A binder to this site must cover exposed hydrophobic side chains while accommodating the charged residues and backbone polar groups that lie among them. The target is the ribonuclease P protein component of a Flavobacteriales bacterium, and the binder is a 119-residue nanobody. All structures and effects on binding described here are computed rather than measured.

Target sequence: MSKHTFGKSHRLKSKKQIEWLFVEGNSFIEFPLRVVWLCTEATESSVQIAFSISKKSLPKAVHRNHVKRLLRDSYRRQNQALKSMVHEKGKQLQMMFIFLDKQLWKYHDLDNKISVTLKRLQEEL

Starting binder sequence: QVKLEESGGGLVQAGRSLRLSCAASEHFSSFYFMGWFRQAPGKERESVAVINIVKDRISYADSVKGRFTISRDNAKKTLYLQMNSLKPEDTAVYYCAALSKSDPAHLSWGQGTQVTVSS

Backbone model:
Amino acid sequence: MSKHTFGKSHRLKSKKQIEWLFVEGNSFIEFPLRVVWLCTEATESSVQIAFSISKKSLPKAVHRNHVKRLLRDSYRRQNQALKSMVHEKGKQLQMMFIFLDKQLWKYHDLDNKISVTLKRLQEEL
Amino acid sequence: QVKLEESGGGLVQAGRSLRLSCAASEHFSSFYFMGWFRQAPGKERESVAVINIVKDRISYADSVKGRFTISRDNAKKTLYLQMNSLKPEDTAVYYCAALSKSDPAHLSWGQGTQVTVSS
């Protein structure tokens, strides 16, 4: 039997976590990305990430899904140093990467921006 | 809807200075970020100088550090970019942009002002 509290708690915690990130989290712009992040002490280290793109920035869902796919792929390929640092420090890291541009970007250019963004995050931790 | 209007662009000789202005339709307390961006022909748009309004922190692109200064006048709802020691490489359309607290995933852009630096 699936726990009702587990499902609703996850959804409500996600909204509260996102609001908490915008209020209490640190933030910077590495255009075309806004990075919002919160780092806390944890018994088990973890890195959680969400990708977001406003309908005002990219009105067509196919474009938003395309950019999300590129960002996820680039992040997954490059996240090992960040994950290792968070693990070594015994921390939990919650992040949101928000795409801010009204234009699609080529994968190579987004990949370079993810690289710079992850290095900048490691300097901020 | 936030409206931003840039002014102060133009043609200027290398080594000279320009000051850009951006009038905002809302008080800066409504924003998470406000800043200047630029795009040269054939290149990607890049941040030049960005203020984190909430944390009161300023970031500059490495290429402009020591030459450009971002500032603001809260009463006039105006953001400034003082550009000293201009180089031909600074030639671009300069945009003012703001990230509103009411729409934190969407940058509002001005229409841009051309800066051309001749050698």
């Amino acid at each position: 039997m699936s726990k009702h509290t587990f499902g609703k708690s996850h959804r409500l915690k996600s909204k509260k976590q996102i609001e908490w990130l915008f209020v209490e989290g640190n933030s910077f712009i590495e255009f075309p990305l806004r990075v919002v992040w919160l780092c806390t002490e944890a018994t088990e280290s973890s890195v959680q990430i969400a990708f977001s793109i406003s309908k005002k920035s990219l009105p067509k869902a196919v474009h938003r899904n395309h950019v999300k796919r590129l960002l996820r792929d680039s992040y997954r390929r490059q996240n090992q140093a960040l994950k290792s640092m968070v693990h070594e420090k015994g921390k939990q890291l919650q992040m949101m990467f928000i795409f801010l541009d009204k234009q699609l970007w080529k994968y190579h250019d987004l990949d370079n921006k993810i690289s710079v963004t992850l290095k900048r995050l490691q300097e901020e931790l | 809807q936030v409206k931003l209007e840039e002014s102060g662009g133009g043609l200027v000789q290398a080594g000279r200075s320009l000051r850009l202005s951006c009038a905002a339709s809302e008080h800066f307390s409504s924003f998470y970020f406000m800043g200047w961006f630029r795009q040269a022909p054939g290149k990607e748009r890049e941040s030049v100088a960005v203020i984190n309004i909430v944390k009161d922190r300023i970031s500059y692109a490495d290429s402009v550090k020591g030459r450009f200064t971002i500032s603001r006048d809260n009463a006039k709802k105006t953001l400034y970019l003082q550009m000293n020691s201009l180089k031909p490489e600074d030639t671009a359309v300069y945009y003012c942009a703001a990230l509103s607290k009411s729409d934190p995933a969407h940058l509002s852009w001005g229409q841009g002002t051309q800066v051309t630096v001749s050698s």

Numbering runs sequentially along each chain, not by an antibody scheme. Initially, the binder's CDR1 and CDR2 loops meet the target strand around S27, CDR3 reaches target R34, K56 and L100, and framework residues gather around target F31. Each trial mutates the template, meaning the best design so far.

## Trial 1: L107G

In the L107G variant, predicted binding is much weaker than in the template. L107, in CDR3, rests against target F31 and L100, whereas the variant cannot be placed on the target with confidence. Glycine probably removes hydrophobic cover and loosens the loop, and leucine is retained.

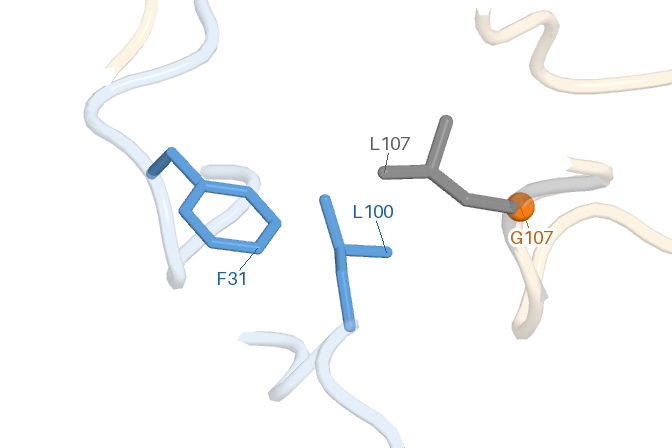
L107G is overlaid on the template's pose, with the old side chain in gray, the new residue in orange and target F31 and L100 in blue. Only one of the repeated predictions is pictured each time, with dashes for its possible hydrogen bonds; some don't hold up in repeat predictions, and the text doesn't count them.

## Trial 2: Y32V and F33W

Two CDR1 mutations are made, Y32V and F33W, and the predicted outcome is a large decline in binding. Binder Y32 contacts target R34, while F33 spans target S27, F28, I29 and R34. The variant has no reliable binding geometry. Tryptophan may be too bulky here, although its effect cannot be separated from that of valine. Neither is kept.

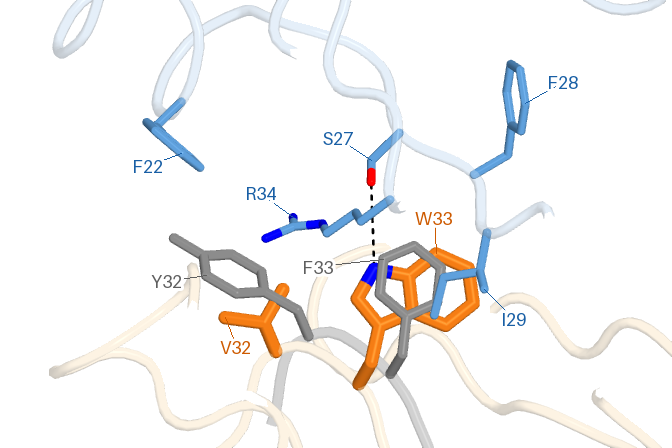
Y32V and F33W are shown with target F22, S27, F28, I29 and R34.

## Trial 3: Y32V and L99P

With Y32V and L99P, the binder likely ranks far below the template. Y32 and the CDR3 residue L99 both lie against target R34, and the variant's placement is too uncertain to assign new contacts. Lost packing or backbone distortion by proline could be responsible. Y32V, shared with trial 2, is also a suspect. The template stands.

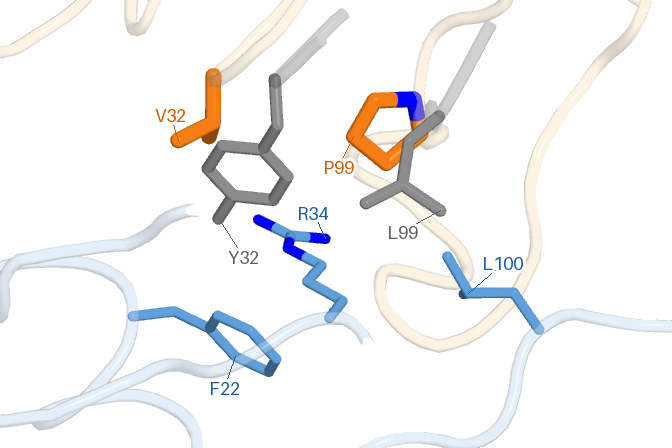
Y32V and L99P are shown with target F22, R34 and L100.

## Trial 4: Y32L and H106Y

With Y32L and H106Y, the modelled complex seems more tightly bound. L32 only grazes target R34, where tyrosine made fuller contact. In CDR3, Y106 keeps the histidine's contact with target K56, adds S57 and K102, and hydrogen-bonds to K102. The longer reach of the phenol plausibly explains the gain, though the mutations are not tested separately. Both enter the template.

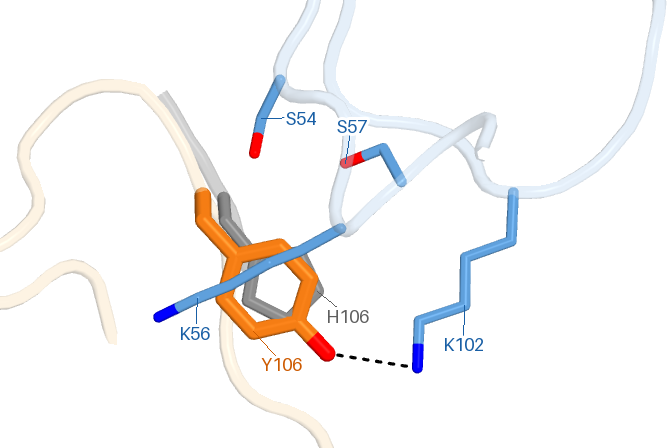
H106Y is shown with target S54, K56, S57 and K102.

## Trial 5: F33Q and L107V

In the variant carrying F33Q and L107V, computed binding is much weaker than in the template. Binder F33 covers target S27, F28 and I29, and L107 covers target F31 and L100. No dependable arrangement emerges for the variant. Both mutations reduce hydrophobic surface, so either could contribute, and both are discarded.

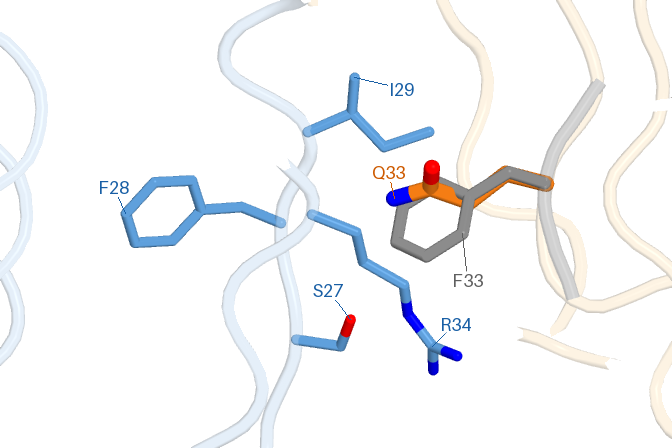
F33Q is overlaid on the template's pose beside target S27, F28, I29 and R34.

## Trial 6: V50N

The mutation V50N is made in CDR2, and predicted binding declines sharply. Valine only brushes target I29, and asparagine makes no persistent contact. Binder R45 also loses its contact with target F31. A polar amide may be poorly tolerated beside this hydrophobic patch, disturbing its neighbours. Valine stays.

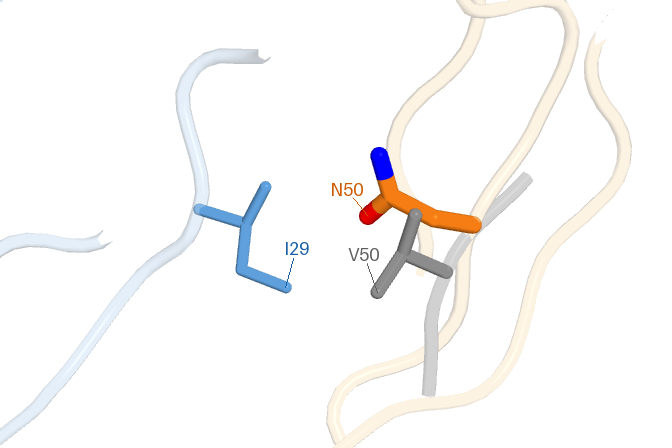
V50N is shown with target I29.

## Trial 7: R57K

With R57K, the binder likely ranks alongside the template. The CDR2 arginine forms a salt bridge with target E124, which lysine scarcely reaches. The bridge therefore appears to contribute little, as is common for ion pairs that compete with water. The template keeps R57.

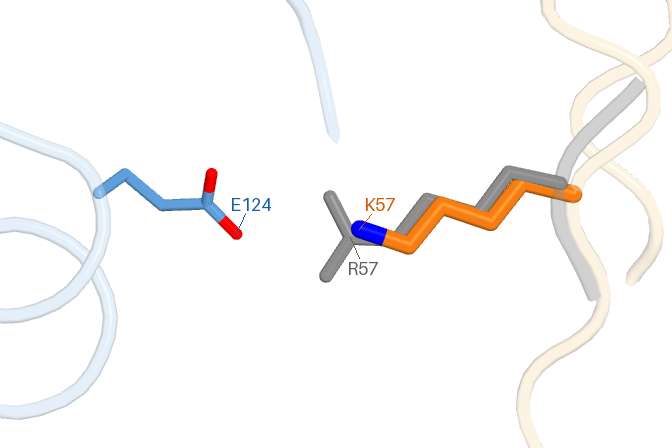
R57K is shown with target E124.

## Trial 8: F33T

With F33T, the modelled complex seems far more loosely bound. Phenylalanine's coverage of target S27, F28 and I29 gives way to glancing contacts with I29 and R34. Binder F37 gains contact with target I29, evidently without compensating. Threonine seems too small to span the strand and is rejected.

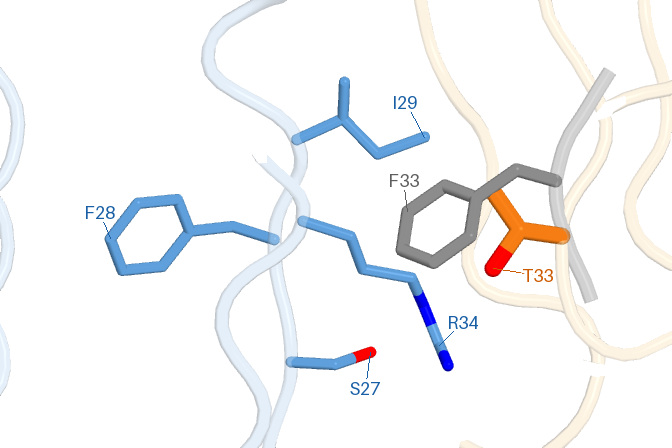
F33T is shown with target S27, F28, I29 and R34.

## Trial 9: F33A

In the F33A variant, predicted binding is much weaker than in the template. A methyl group replaces the side chain lying across target S27, F28 and I29, and the binder's position becomes uncertain. This single mutation supports an anchoring role for the ring, which is retained.

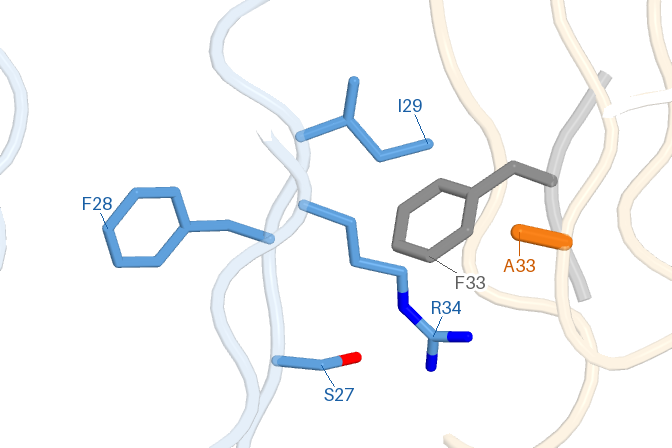
F33A is shown with target S27, F28, I29 and R34.

## Trial 10: F33L and P104I

The binder receives F33L and P104I, and the computed outcome is a steep decline. L33 contacts target I29 and R34 but gives up S27 and F28. In CDR3, I104 preserves proline's backbone hydrogen bond to target R34 and reaches F22. Binder F37 and A105 also gain contacts with target I29 and S54, respectively. These additions may fail to offset the missing flat ring or the lost rigidity of proline. The template is unchanged.

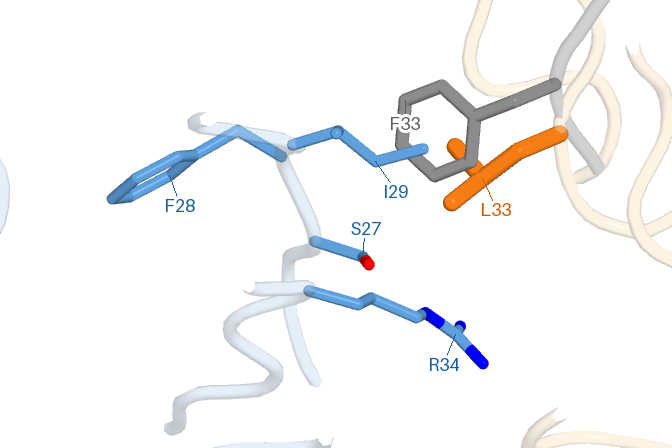
F33L is shown with target S27, F28, I29 and R34.

## Trial 11: F33H and S100E

With F33H and S100E, the binder likely ranks above the template. H33 maintains the contacts with target S27, F28 and I29 and adds a hydrogen bond to S27. Binder F37 and V50 now press against target I29, and binder S47 hydrogen-bonds to the backbone of target F31. Imidazole plausibly suits this partly polar strand by being both flat and able to hydrogen-bond. CDR3 position 100 has no lasting contact before or after, although an indirect effect remains possible. Both mutations are carried forward.

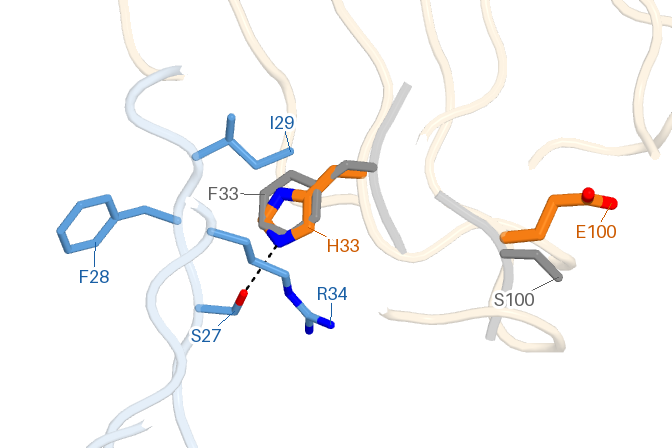
F33H and S100E are shown with target S27, F28, I29 and R34.

## Trial 12: R57I and L107F

With R57I and L107F, the predicted complex seems more loosely bound. I57 loses the salt bridge to target E124, while F107 keeps leucine's contacts with target F31 and L100 and adds I29. Loss of charge at position 57 or crowding at 107 could account for the decline. Neither mutation is adopted.

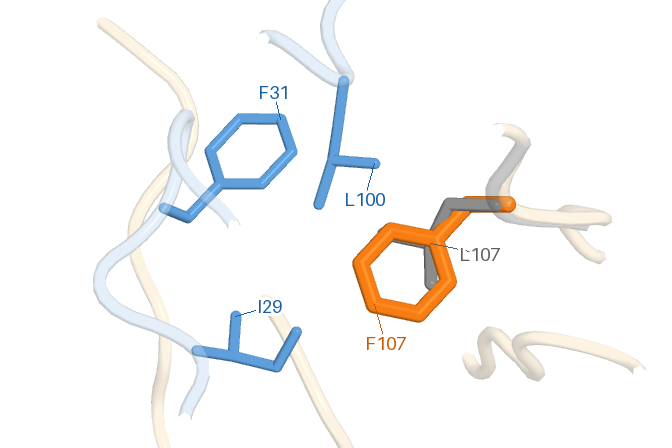
L107F is shown with target I29, F31 and L100.

## Trial 13: P104K and Y106T

In the variant with P104K and Y106T, expected binding is weaker than in the template. K104 retains the backbone hydrogen bond to target R34 and gains contact with F22. T106 merely skims target S54 and K56, losing the tyrosine's hold on S57 and K102. That loss is the more apparent explanation, though it is not isolated. Both original residues remain.

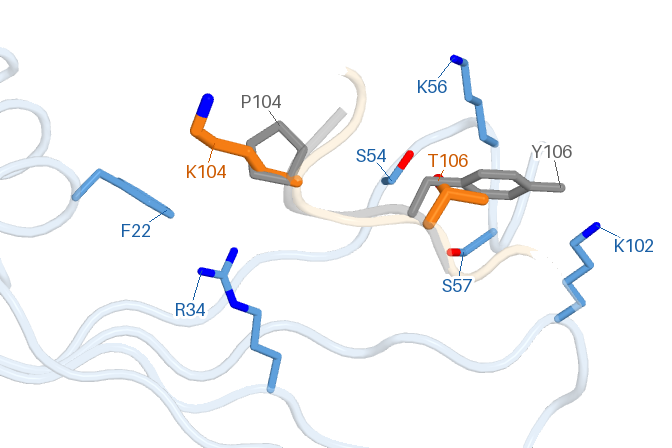
P104K and Y106T are shown with target F22, R34, S54, K56, S57 and K102.

## Trial 14: R57K

R57K is made again, now in the template containing H33 and E100, and predicted binding is essentially unchanged. This time lysine preserves the salt bridge to target E124. Similar outcomes with and without the bridge suggest that it matters little. Arginine is kept.

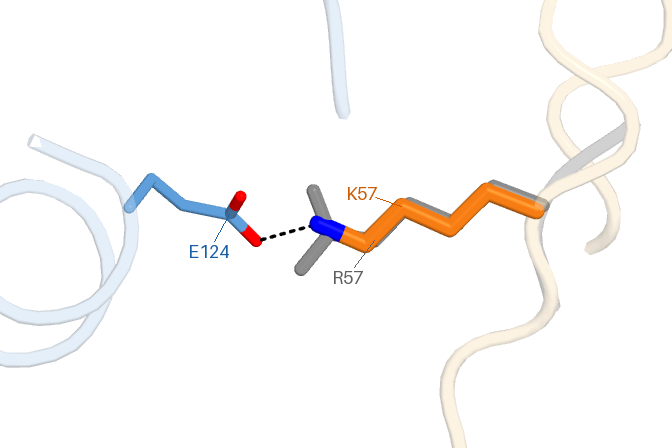
R57K is shown beside target E124.

## Trial 15: H33A and D103Y

With H33A and D103Y, the binder likely ranks far below the template. The mutations remove the ring that covers the target strand and bonds to S27, together with the CDR3 salt bridge to target K56. The variant's contacts cannot be reliably assigned. Given trial 9, alanine alone could explain the result, leaving the effect of D103Y unresolved. Both are dropped.

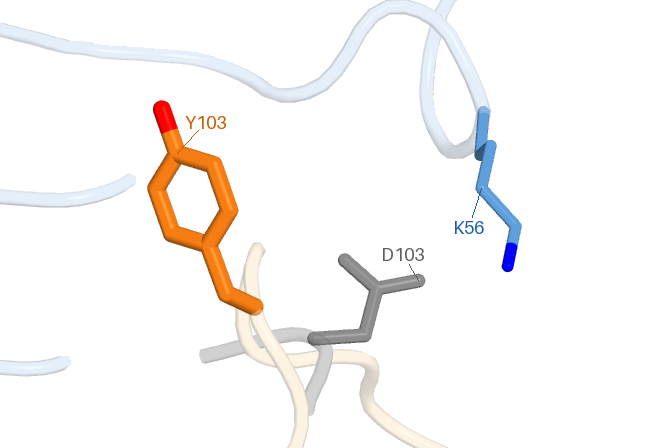
D103Y is overlaid on the template's pose beside target K56.

## Trial 16: L32I

With L32I, the modelled complex seems just as tightly bound. Isoleucine sits more fully against target R34 than leucine does, but binder V50 loses its contact with target I29. These changes may cancel, or both may be minor. L32 stays.

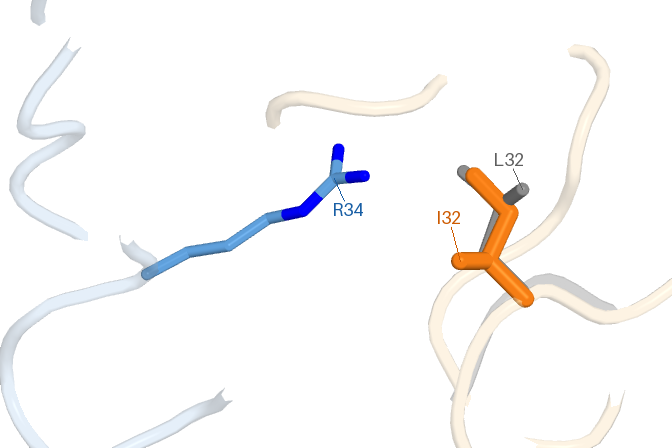
L32I is shown with target R34.

## Trial 17: A105Y

In the A105Y variant, predicted binding is stronger than in the template. The CDR3 alanine makes only marginal contact with target S54, S57, I98 and L100. Tyrosine settles against target F22, S52, M96 and I98, and binder P104 also gains contact with F22. The large ring probably fills a mostly hydrophobic space that alanine leaves open. A105Y joins the template.

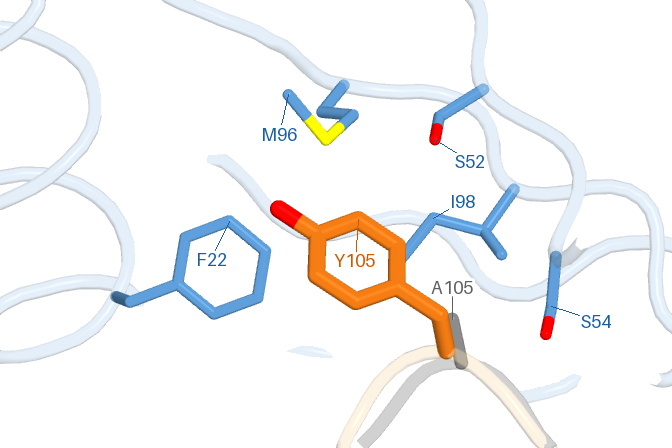
A105Y is shown with target F22, S52, S54, M96 and I98.

## Trial 18: K55V and L107F

K55V and L107F are introduced, and the computed outcome is a decline in binding. In CDR2, valine loses the lysine's faint contacts with target G25 and N26. F107 again adds target I29 to F31 and L100, but binder F37 loses I29 and binder S47 loses its hydrogen bond to the F31 backbone. Crowding by phenylalanine would fit both this result and trial 12, although neither isolates it. The template is retained.

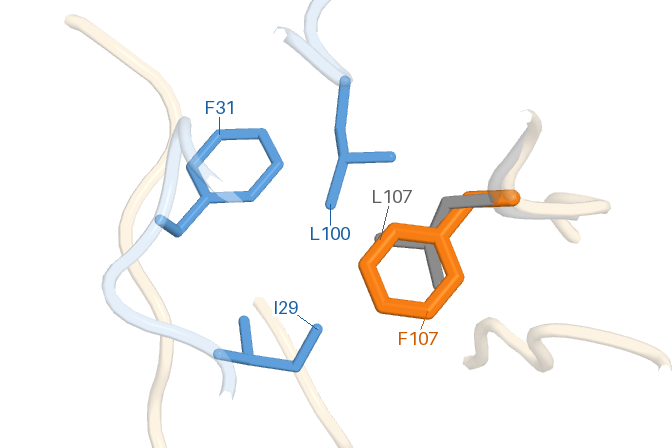
L107F is shown beside target I29, F31 and L100.

## The resulting interface

The best design carries Y32L, F33H, S100E, A105Y and H106Y, and is predicted to bind far better than the starting nanobody, with a confidently modelled interface.

Final binder sequence: QVKLEESGGGLVQAGRSLRLSCAASEHFSSFLHMGWFRQAPGKERESVAVINIVKDRISYADSVKGRFTISRDNAKKTLYLQMNSLKPEDTAVYYCAALEKSDPYYLSWGQGTQVTVSS

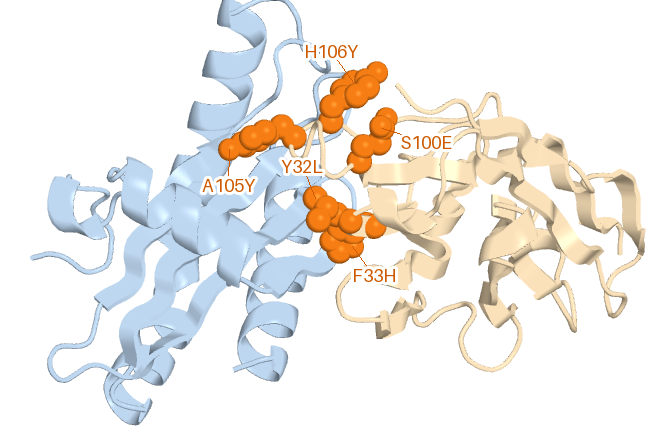
The whole final complex is shown with the target in pale blue, the binder in pale orange and side chains that differ from the start as orange spheres.

The predictions favor a flat, moderately sized ring at binder position 33, lying across target S27 to I29, with histidine also supplying a hydrogen bond. In CDR3, they favor a large aromatic residue at 105 against target F22, M96 and I98, tyrosine at 106 reaching target K102, and leucine at 107. That leucine joins binder F37, R45, V50 and W109 in covering the target's I29 and F31 patch. Arginine and lysine serve equally at binder position 57, as do leucine and isoleucine at 32.

The predictions disfavor small side chains at 33, asparagine at 50 and glycine at 107. Paired mutations also argue, less conclusively, against tryptophan, glutamine or leucine at 33, valine at 32, proline at 99, threonine at 106, and valine or phenylalanine at 107. Added bulk appears to help where it fills open space, but extra contacts alone do not ensure better predicted binding, particularly when existing ones are lost.